Minibinder substitutions against a Kitasatospora immunity protein 35 domain

The target is an immunity protein 35 domain-containing protein from Kitasatospora.

Target sequence: MLSRSEAHDRAKEFLDQHYVNDPMTIVLQPELTAEHDWAWAVRFDSQEHLDTGDIFKAPFNRLLIVPKDGSPVHLAPTGFTMDQTAHYLGTGEHPGQQTEG

Starting binder sequence: SRVEELLAQVERALRAMGTLSPGLIEQIVEILRRALRAAEENPRVLQRERRQAVAAIRRRLRGESPATTAQAMQIVEHLFNKVAEDVIQANQ

Predicted complex (target, then binder):
């Protein structure tokens, strides 16, 4: 199972590739990493957003899911509610479309 | 306030598009203000308020080109994603 440090290495590798052609300077926020039973929730942002506060300089998604079993790193799905995100991080079950928020 | 800071950034982005009338921009910003104020009071309603605001804004954009609509909606969705991530981080 991946350690916190290994999860950050995997996150950096994913983000370097994902943003390879993007002018944004992607930075991890390792102090915000949260451990769940099956995954690490790794936060990241752009240096440009952190420096200026301009949300349009931020990445569209800033939460990365790093499965402890080595399954593919992926961005947290957009549109999840707070409860849906908590459920996904707690169980690994994708909630699908929800009719209440 | 945080809501007004975010709305100021959105308004500037909408104006920078160059294709929306000032009156339409004002309508969009007001729809967003109501949604963000409701979510500020109760973060659990954020995604419902988002869906309602997106639908209302799309109705206001019916007379605009598909390119203008897509651009405006990208700005709106970016705002809501930022707010949603802030809510999630605050409750982590």
């Amino acid at each position: 199972m991946l350690s916190r440090s290994e999860a950050h290495d995997r996150a950096k590798e994913f983000l370097d590739q994902h943003y390879v052609n993007d002018p944004m300077t992607i930075v991890l926020q390792p102090e915000l990493t949260a451990e769940h039973d099956w995954a690490w929730a790794v936060r990241f942002d752009s240096q440009e957003h952190l420096d200026t506060g301009d949300i349009f300089k931020a990445p569209f998604n800033r939460l990365l899911i790093v499965p402890k079993d080595g399954s593919p790193v992926h961005l947290a799905p957009t549109g999840f509610t707070m409860d849906q995100t908590a459920h996904y991080l707690g169980t690994g079950e994708h909630p699908g479309q929800q009719t209440e928020g | 306030s945080r809501v007004e800071e975010l709305l100021a950034q959105v308004e500037r982005a909408l104006r920078a598009m160059g294709t929306l009338s000032p009156g339409l921009i004002e309508q969009i910003v007001e729809i967003l203000r109501r949604a963000l104020r409701a979510a500020e009071e109760n973060p659990r309603v954020l995604q419902r308020e988002r869906r309602q605001a997106v639908a209302a804004i799309r109705r206001r954009l019916r007379g605009e080109s598909p390119a203008t609509t897509a651009q405006a909606m990208q700005i709106v969705e970016h705002l809501f994603n930022k707010v949603a991530e802030d809510v999630i981080q605050a409750n982590q």

Nothing here is measured experimentally: all structures and effects on binding are computational predictions.

1. H78F, in the binder's fourth helix, leaves predicted binding about the same. The substitution trades a polar ring for a hydrophobic one, but neither version settles reliably on the target, so there are no trustworthy contacts to compare. The starting design remains the baseline.

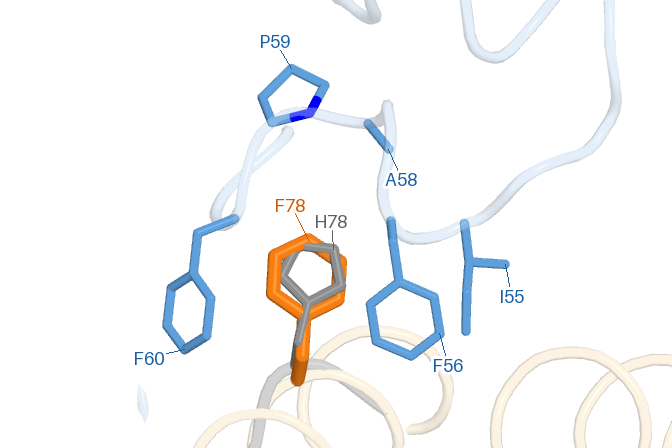
H78F near target Ile55, Phe56 and Phe60, with the old side chain in gray, the new one in orange and target residues in blue. The close-ups each come from a single predicted structure, whose polar contacts are dashed; the text goes by what most predictions agree on, which may be fewer bonds.

2. Q9H, in the binder's first helix, underperforms in silico and is dropped. A flexible amide becomes a stiffer ring, but the binding mode is uncertain with either, and contacts cannot explain the decline.

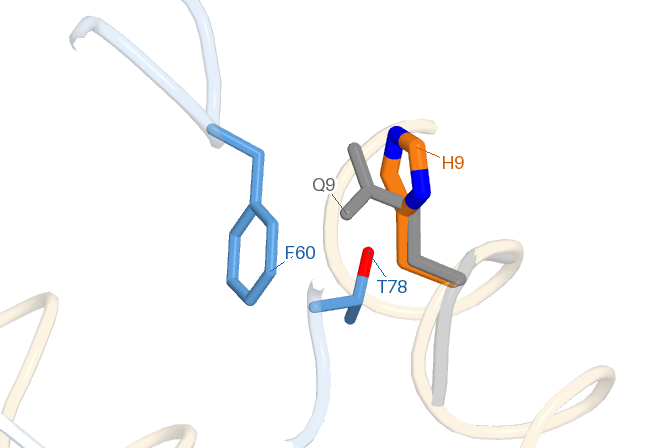
Q9H near target Phe60 and Thr78, with the old binder laid onto the new pose.

3. E77F, N91I and Q92K together give a poorer predicted binder. Two hydrophobic side chains enter the fourth helix and a positive charge joins the binder's tail. The placement on the target is still unresolved, and no single substitution can be blamed. All three are discarded.

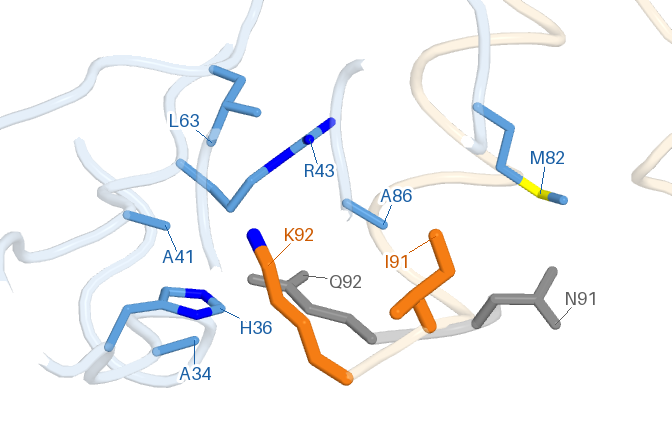
Q92K and N91I, shown with target residues including His36, Arg43, Leu63 and Met82.

4. R50I is predicted to impair binding. It replaces a long, charged side chain in the binder's third helix with a branched hydrocarbon. With no dependable model of either complex, the cause is unclear, and Arg50 stays.

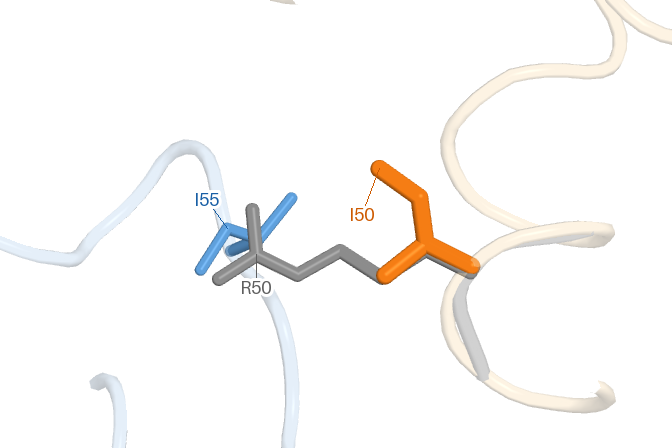
R50I near target Ile55, with the old binder laid onto the new pose.

5. With E85W, in the fourth helix, the modelled interaction gets stronger. The binder had no well-defined placement with Glu85 and now has one. Trp85 donates a hydrogen bond to the backbone of target Phe60 and lies against target Asn61, Arg62, Leu63, Ala76 and Thr78. A broad ring with a hydrogen-bond donor probably suits this site because it can cover nonpolar surface while satisfying an exposed backbone carbonyl. This mutant becomes the baseline.

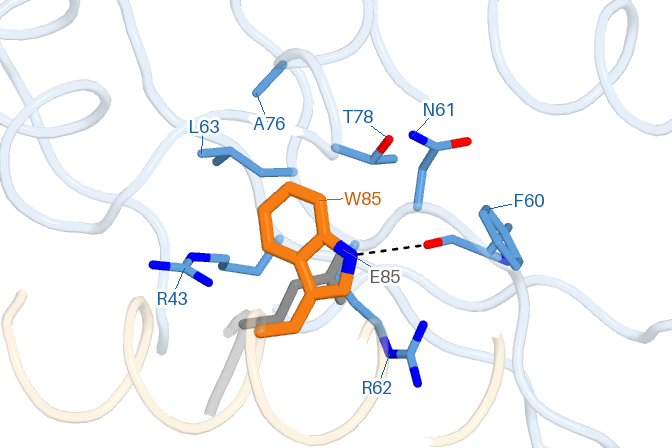
E85W among target Phe60, Asn61, Arg62, Leu63, Ala76 and Thr78.

6. E77L, also in the fourth helix, is predicted to be damaging. Glu77 makes no consistent contact with the target, and leucine only grazes target Phe60, so little of the added hydrophobic surface seems to be used. Elsewhere, binder His78 gains a hydrogen bond to the backbone of target Ala58, and binder Asp86 forms a salt bridge with target Arg62. Binder Lys82 also approaches that arginine, and repulsion between them may offset the gains. Glu77 is retained.

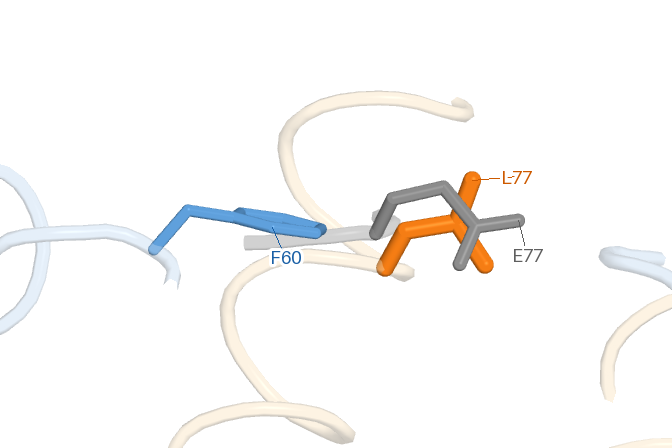
E77L beside target Phe60.

7. Q92F, at the binder's C-terminus, outperforms the baseline in silico. Gln92 touches target Ala34 and hydrogen-bonds to target Arg43. Phenylalanine gives up those contacts and rests on the target's Met82, Thr85, Ala86 and Leu89. Covering this largely nonpolar helical surface appears to be worth more than the lost hydrogen bond. Phe92 is carried forward alongside Trp85.

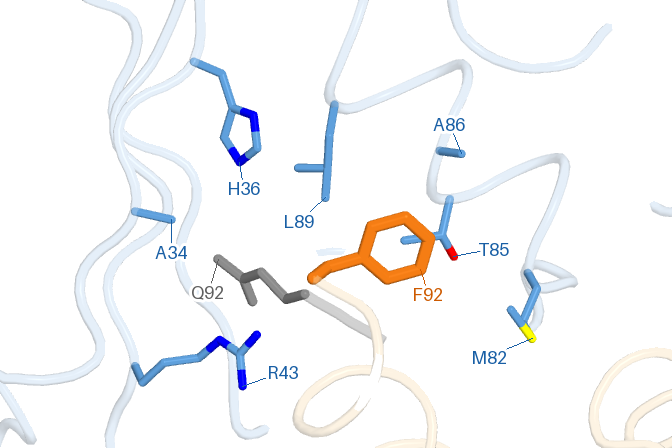
Q92F with target Ala34, Arg43, Met82, Thr85, Ala86 and Leu89.

8. W85Y is predicted to be advantageous. Tyrosine keeps the binder's contacts with target Asn61, Arg62, Leu63 and Thr78, and exchanges the hydrogen bond to the target's Phe60 backbone for bonds to its Asn61 and its Ala76 backbone. The hydroxyl can both donate and accept, which may fit this setting better. The binder also gains contacts farther away: Val10 meets target Phe56, while Gln47 touches target Phe80 and bonds to the backbone of target Thr78. Tyr85 enters the baseline.

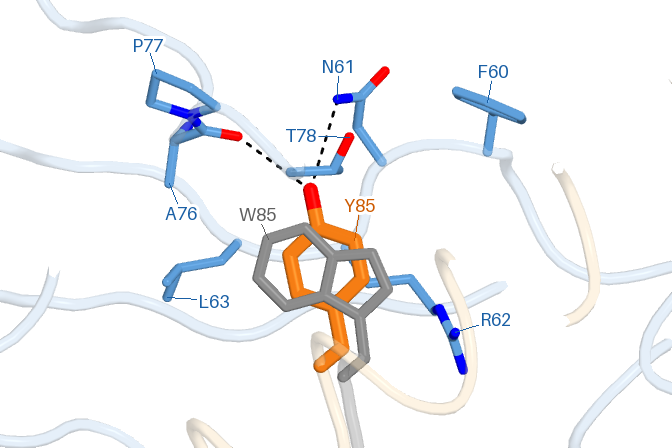
W85Y with target Phe60, Asn61, Arg62, Leu63, Ala76 and Thr78.

9. Q47E, in the third helix, makes a far poorer predicted binder. Gln47 hydrogen-bonds to the backbone of target Thr78 and Phe80 and lies along target Gly79, Phe80 and Thr81, whereas glutamate keeps only the Thr81 contact. The two side chains have nearly the same shape, but a carboxylate cannot donate to backbone carbonyls, which is the likely problem. Binder Val10 also loses target Phe56, and binder Asn81 loses target Thr78. The substitution is rejected.

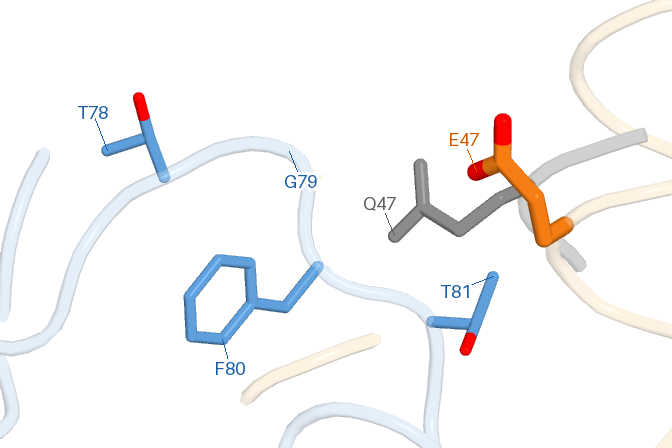
Q47E against target Thr78, Gly79, Phe80 and Thr81.

10. Under R50A the modelled interaction gets much weaker, and the binder no longer has a reliable placement. Arg50 only brushes target Thr78, so its direct contacts do not account for a loss this large. It might support the binder's own structure or its charge balance, though that is conjecture. The baseline keeps its arginine.

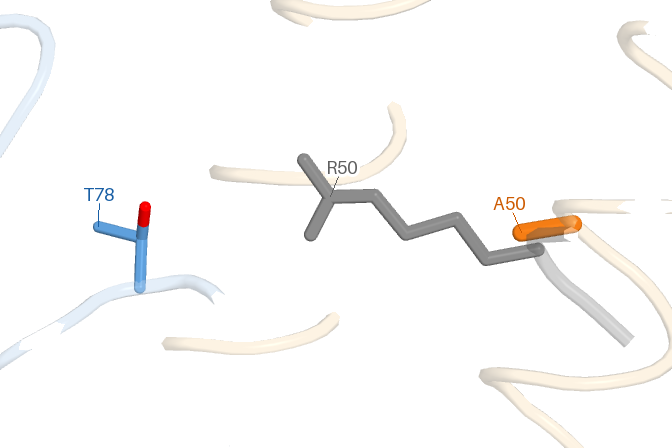
R50A near target Thr78.

11. R44L, again in the third helix, is predicted to impair binding severely. Arg44 leans on target Met82 and forms a salt bridge with target Asp83; with leucine, the whole binding mode becomes uncertain. Arginine offers both a hydrocarbon stem for the methionine and a positive tip for the aspartate, and the shorter, neutral leucine presumably cannot serve both. Arg44 stays.

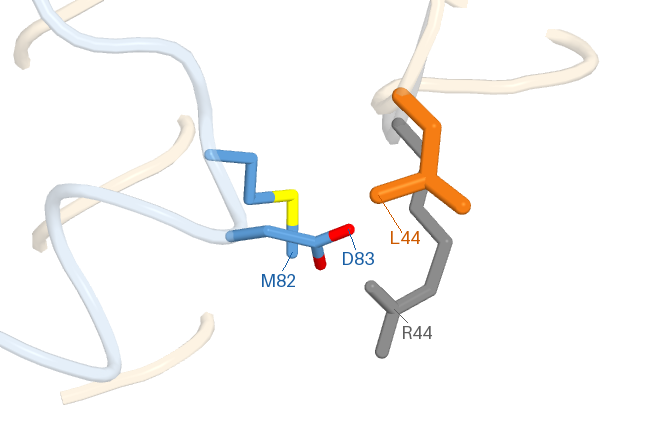
R44L beside target Met82 and Asp83.

12. K82Y, in the fourth helix, yields a better predicted binder. Lys82 contacts target Ile55 and Arg62, putting two positive charges close together. Tyrosine keeps both contacts, extends to target Ala58 and His49, and hydrogen-bonds to the histidine, while its backbone bonds to Arg62. Binder Asp86 also gains a salt bridge with that arginine. Relief of repulsion and a fuller fit probably both contribute. The baseline now carries Tyr82, Tyr85 and Phe92.

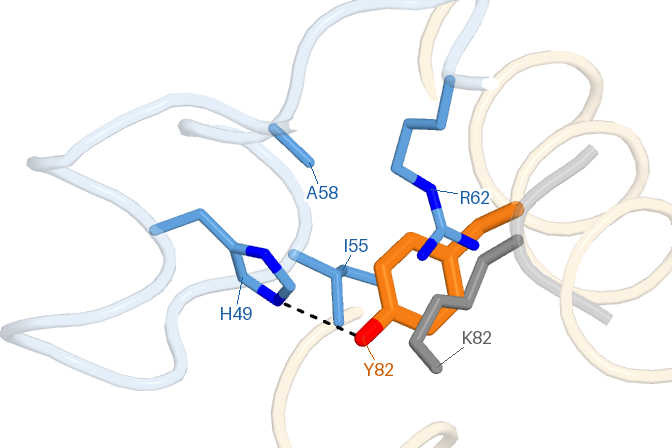
K82Y among target His49, Ile55, Ala58 and Arg62.

13. Y85W, which restores the earlier tryptophan, underperforms in silico. The ring bonds to the backbone of target Phe60 again, but the hydrogen bonds to target Asn61 and Ala76 go, as does the contact with target Thr78. Binder Asn81 also stops resting against Thr78, and binder Gln89 loses its hydrogen bond to target Arg43. With these neighbors tyrosine again seems the better fit, and it is kept.

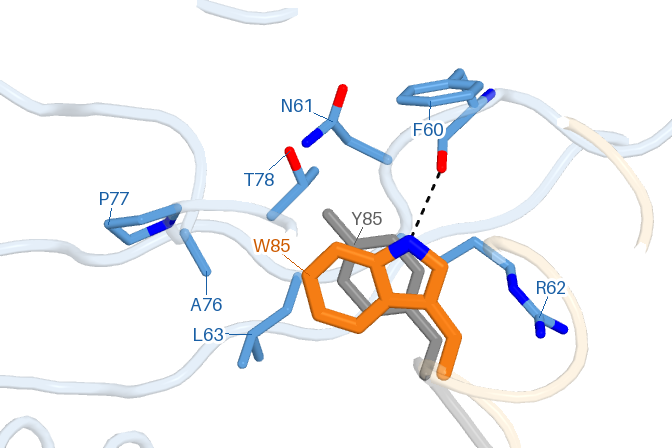
Y85W with target Phe60, Asn61, Arg62, Leu63, Ala76 and Thr78.

14. Reverting the tail with F92Q weakens the modelled interaction. Glutamine recovers its hydrogen bond to target Arg43 but abandons the target's Met82, Thr85, Ala86 and Leu89. Binder Tyr85 also loses its bond to the backbone of target Ala76. This agrees with mutant 7 in suggesting that nonpolar coverage is the more useful job here, so Phe92 remains.

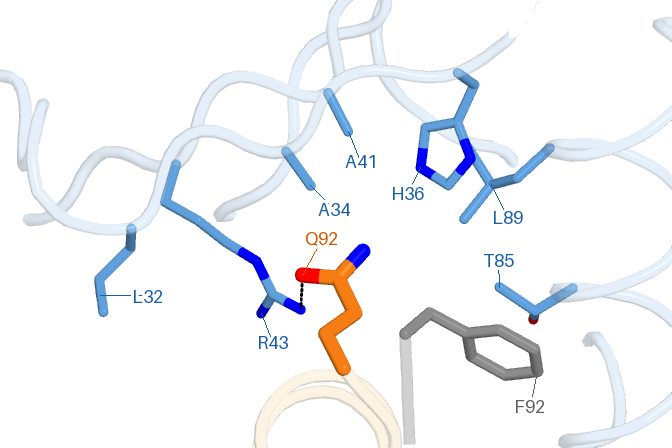
F92Q with target residues including Arg43, Thr85 and Leu89.

15. N81M, in the fourth helix, is predicted to be damaging. Both side chains sit against target Phe60 and Thr78, but only asparagine hydrogen-bonds to the Phe60 backbone and to Thr78. Binder Tyr85 again loses its bond to target Ala76. In this background, methionine appears to give up polar contacts without enough in return, and the baseline is unchanged.

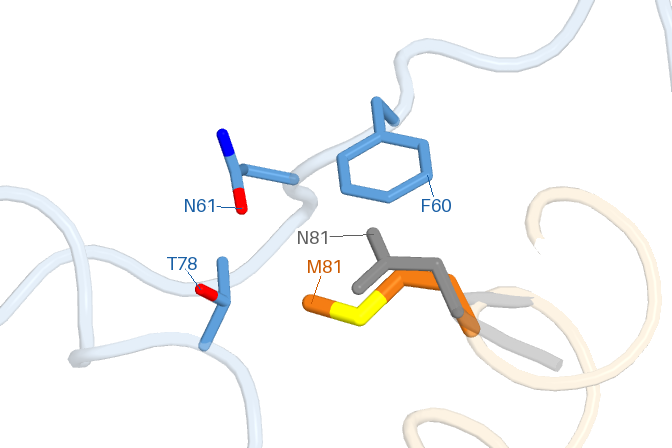
N81M near target Phe60, Asn61 and Thr78.

16. N81M, A84K and Y85W, combined in the fourth helix, are predicted to improve binding. Ala84 hardly reaches target Thr78, whereas Lys84 hydrogen-bonds to the backbone of target Thr78 and Phe80. Met81 stays against target Phe60 and Thr78 without asparagine's hydrogen bonds. Trp85 covers target Asn61, Arg62, Leu63 and Ala76, trades tyrosine's hydrogen bonds for one to the Phe60 backbone, and bonds through its own backbone to target Arg43. The binder's end loses some contact, Asn91 with target Met82 and Phe92 with target Thr85 and Leu89.

N81M and Y85W each underperform alone on this same baseline, so lysine reaching the loop's carbonyls is a tempting explanation. However, A84K is not tested alone, and the gain may depend on the combination. All three are carried forward.

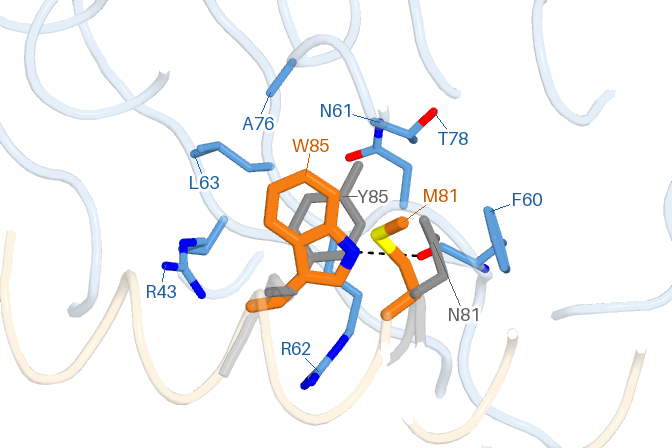
Y85W and N81M with target Arg43, Phe60, Asn61, Arg62, Leu63, Ala76 and Thr78.

17. Y82Q is predicted to be tolerated, with about the same result as the baseline. Glutamine loses target His49 and Ala58 but keeps the Ile55 contact and the backbone bond to Arg62. It adds hydrogen bonds to target Arg62 and to the backbone of target Pro59 and Phe60. Elsewhere, binder Gln9 moves from target Ile55 to Phe56, binder Gln47 and Arg51 meet target Glu100, and binder Trp85 and Gln89 lose their bonds to target Arg43. The exchanges seem to balance, suggesting that a ring is optional here. Tyr82 stays in the baseline.

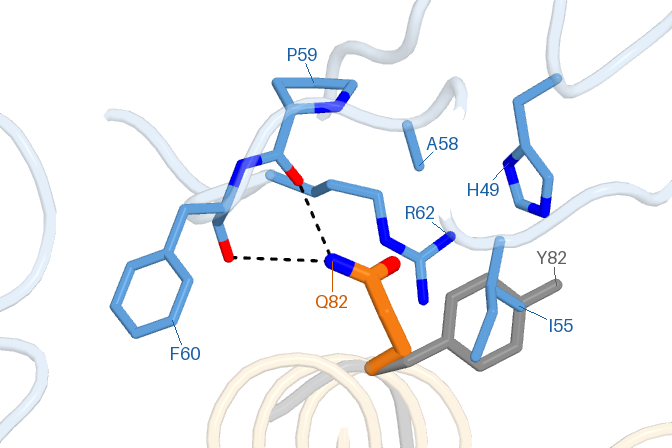
Y82Q with target His49, Ile55, Ala58, Pro59, Phe60 and Arg62.

18. Q9N makes no appreciable difference in silico. Gln9 touches target Ile55 and hydrogen-bonds to the backbone of target Gly53 and Ile55. The shorter amide loses Gly53, keeps both Ile55 interactions and picks up target Phe56, apparently an even trade. Gln9 is retained.

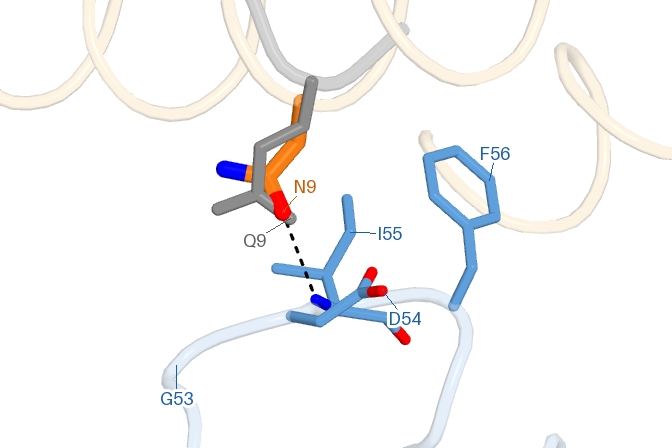
Q9N beside target Gly53, Asp54, Ile55 and Phe56.

19. Y82V gives a poorer predicted binder and is not adopted. Valine still touches target Ile55, and its backbone still bonds to target Arg62, but the side chain no longer reaches the target's His49, Ala58 or Arg62. Unlike glutamine, it offers no replacement hydrogen bonds, so removing lysine's charge is probably only part of what this position needs. Valine's branching is also generally less favorable in a helix.

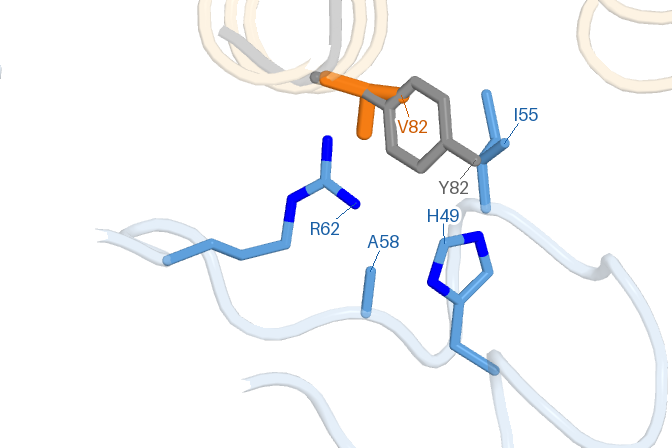
Y82V with target His49, Ile55, Ala58 and Arg62.

The best design overall is mutant 16, which carries N81M, K82Y, A84K, E85W and Q92F. It is a far better predicted binder than the starting design, and its interface is modelled with confidence.

Final binder sequence: SRVEELLAQVERALRAMGTLSPGLIEQIVEILRRALRAAEENPRVLQRERRQAVAAIRRRLRGESPATTAQAMQIVEHLFMYVKWDVIQANF

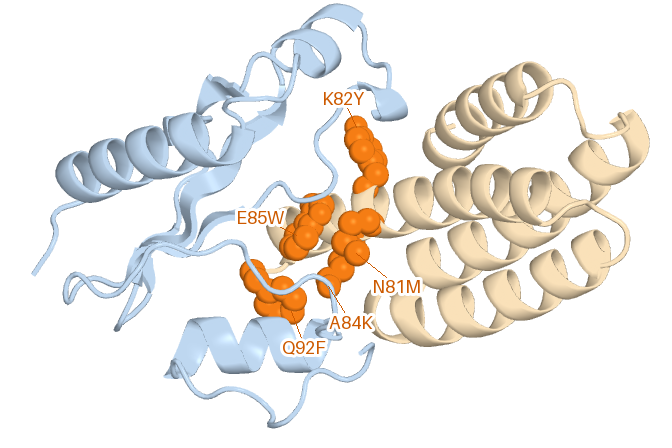
The whole final complex, with the target in pale blue, the binder in pale orange and side chains that differ from the start as orange spheres.

The predictions favor an interface carried mainly by the binder's fourth helix. Position 85 wants an aromatic hydrogen-bond donor against target residues 60 to 63 and Ala76: tyrosine does better as a single substitution, while tryptophan works in company with Met81 and Lys84. Position 82 favors a neutral side chain with reach and hydrogen-bonding ability, either tyrosine or glutamine, with binder Asp86 nearby to pair with target Arg62. Position 92 favors phenylalanine over glutamine, on the nonpolar surface around target Met82 and Ala86, which binder Val87 and Ile88 help to cover.

At the other end, binder Leu6, Val10, Ala13, Ile75 and His78 enclose target Ile55 and Phe56, and either amide at binder position 9 can bond to the backbone there. The target's Thr78 to Phe80 loop appears to want hydrogen-bond donors, supplied by Gln47 earlier and by Lys84 in the final design.

The models argue for keeping binder Arg44 and Arg50, although neither is among the final design's main contacts. They disfavor glutamate at binder position 47, lysine or valine at 82, leucine at 77, and methionine at 81 introduced on its own.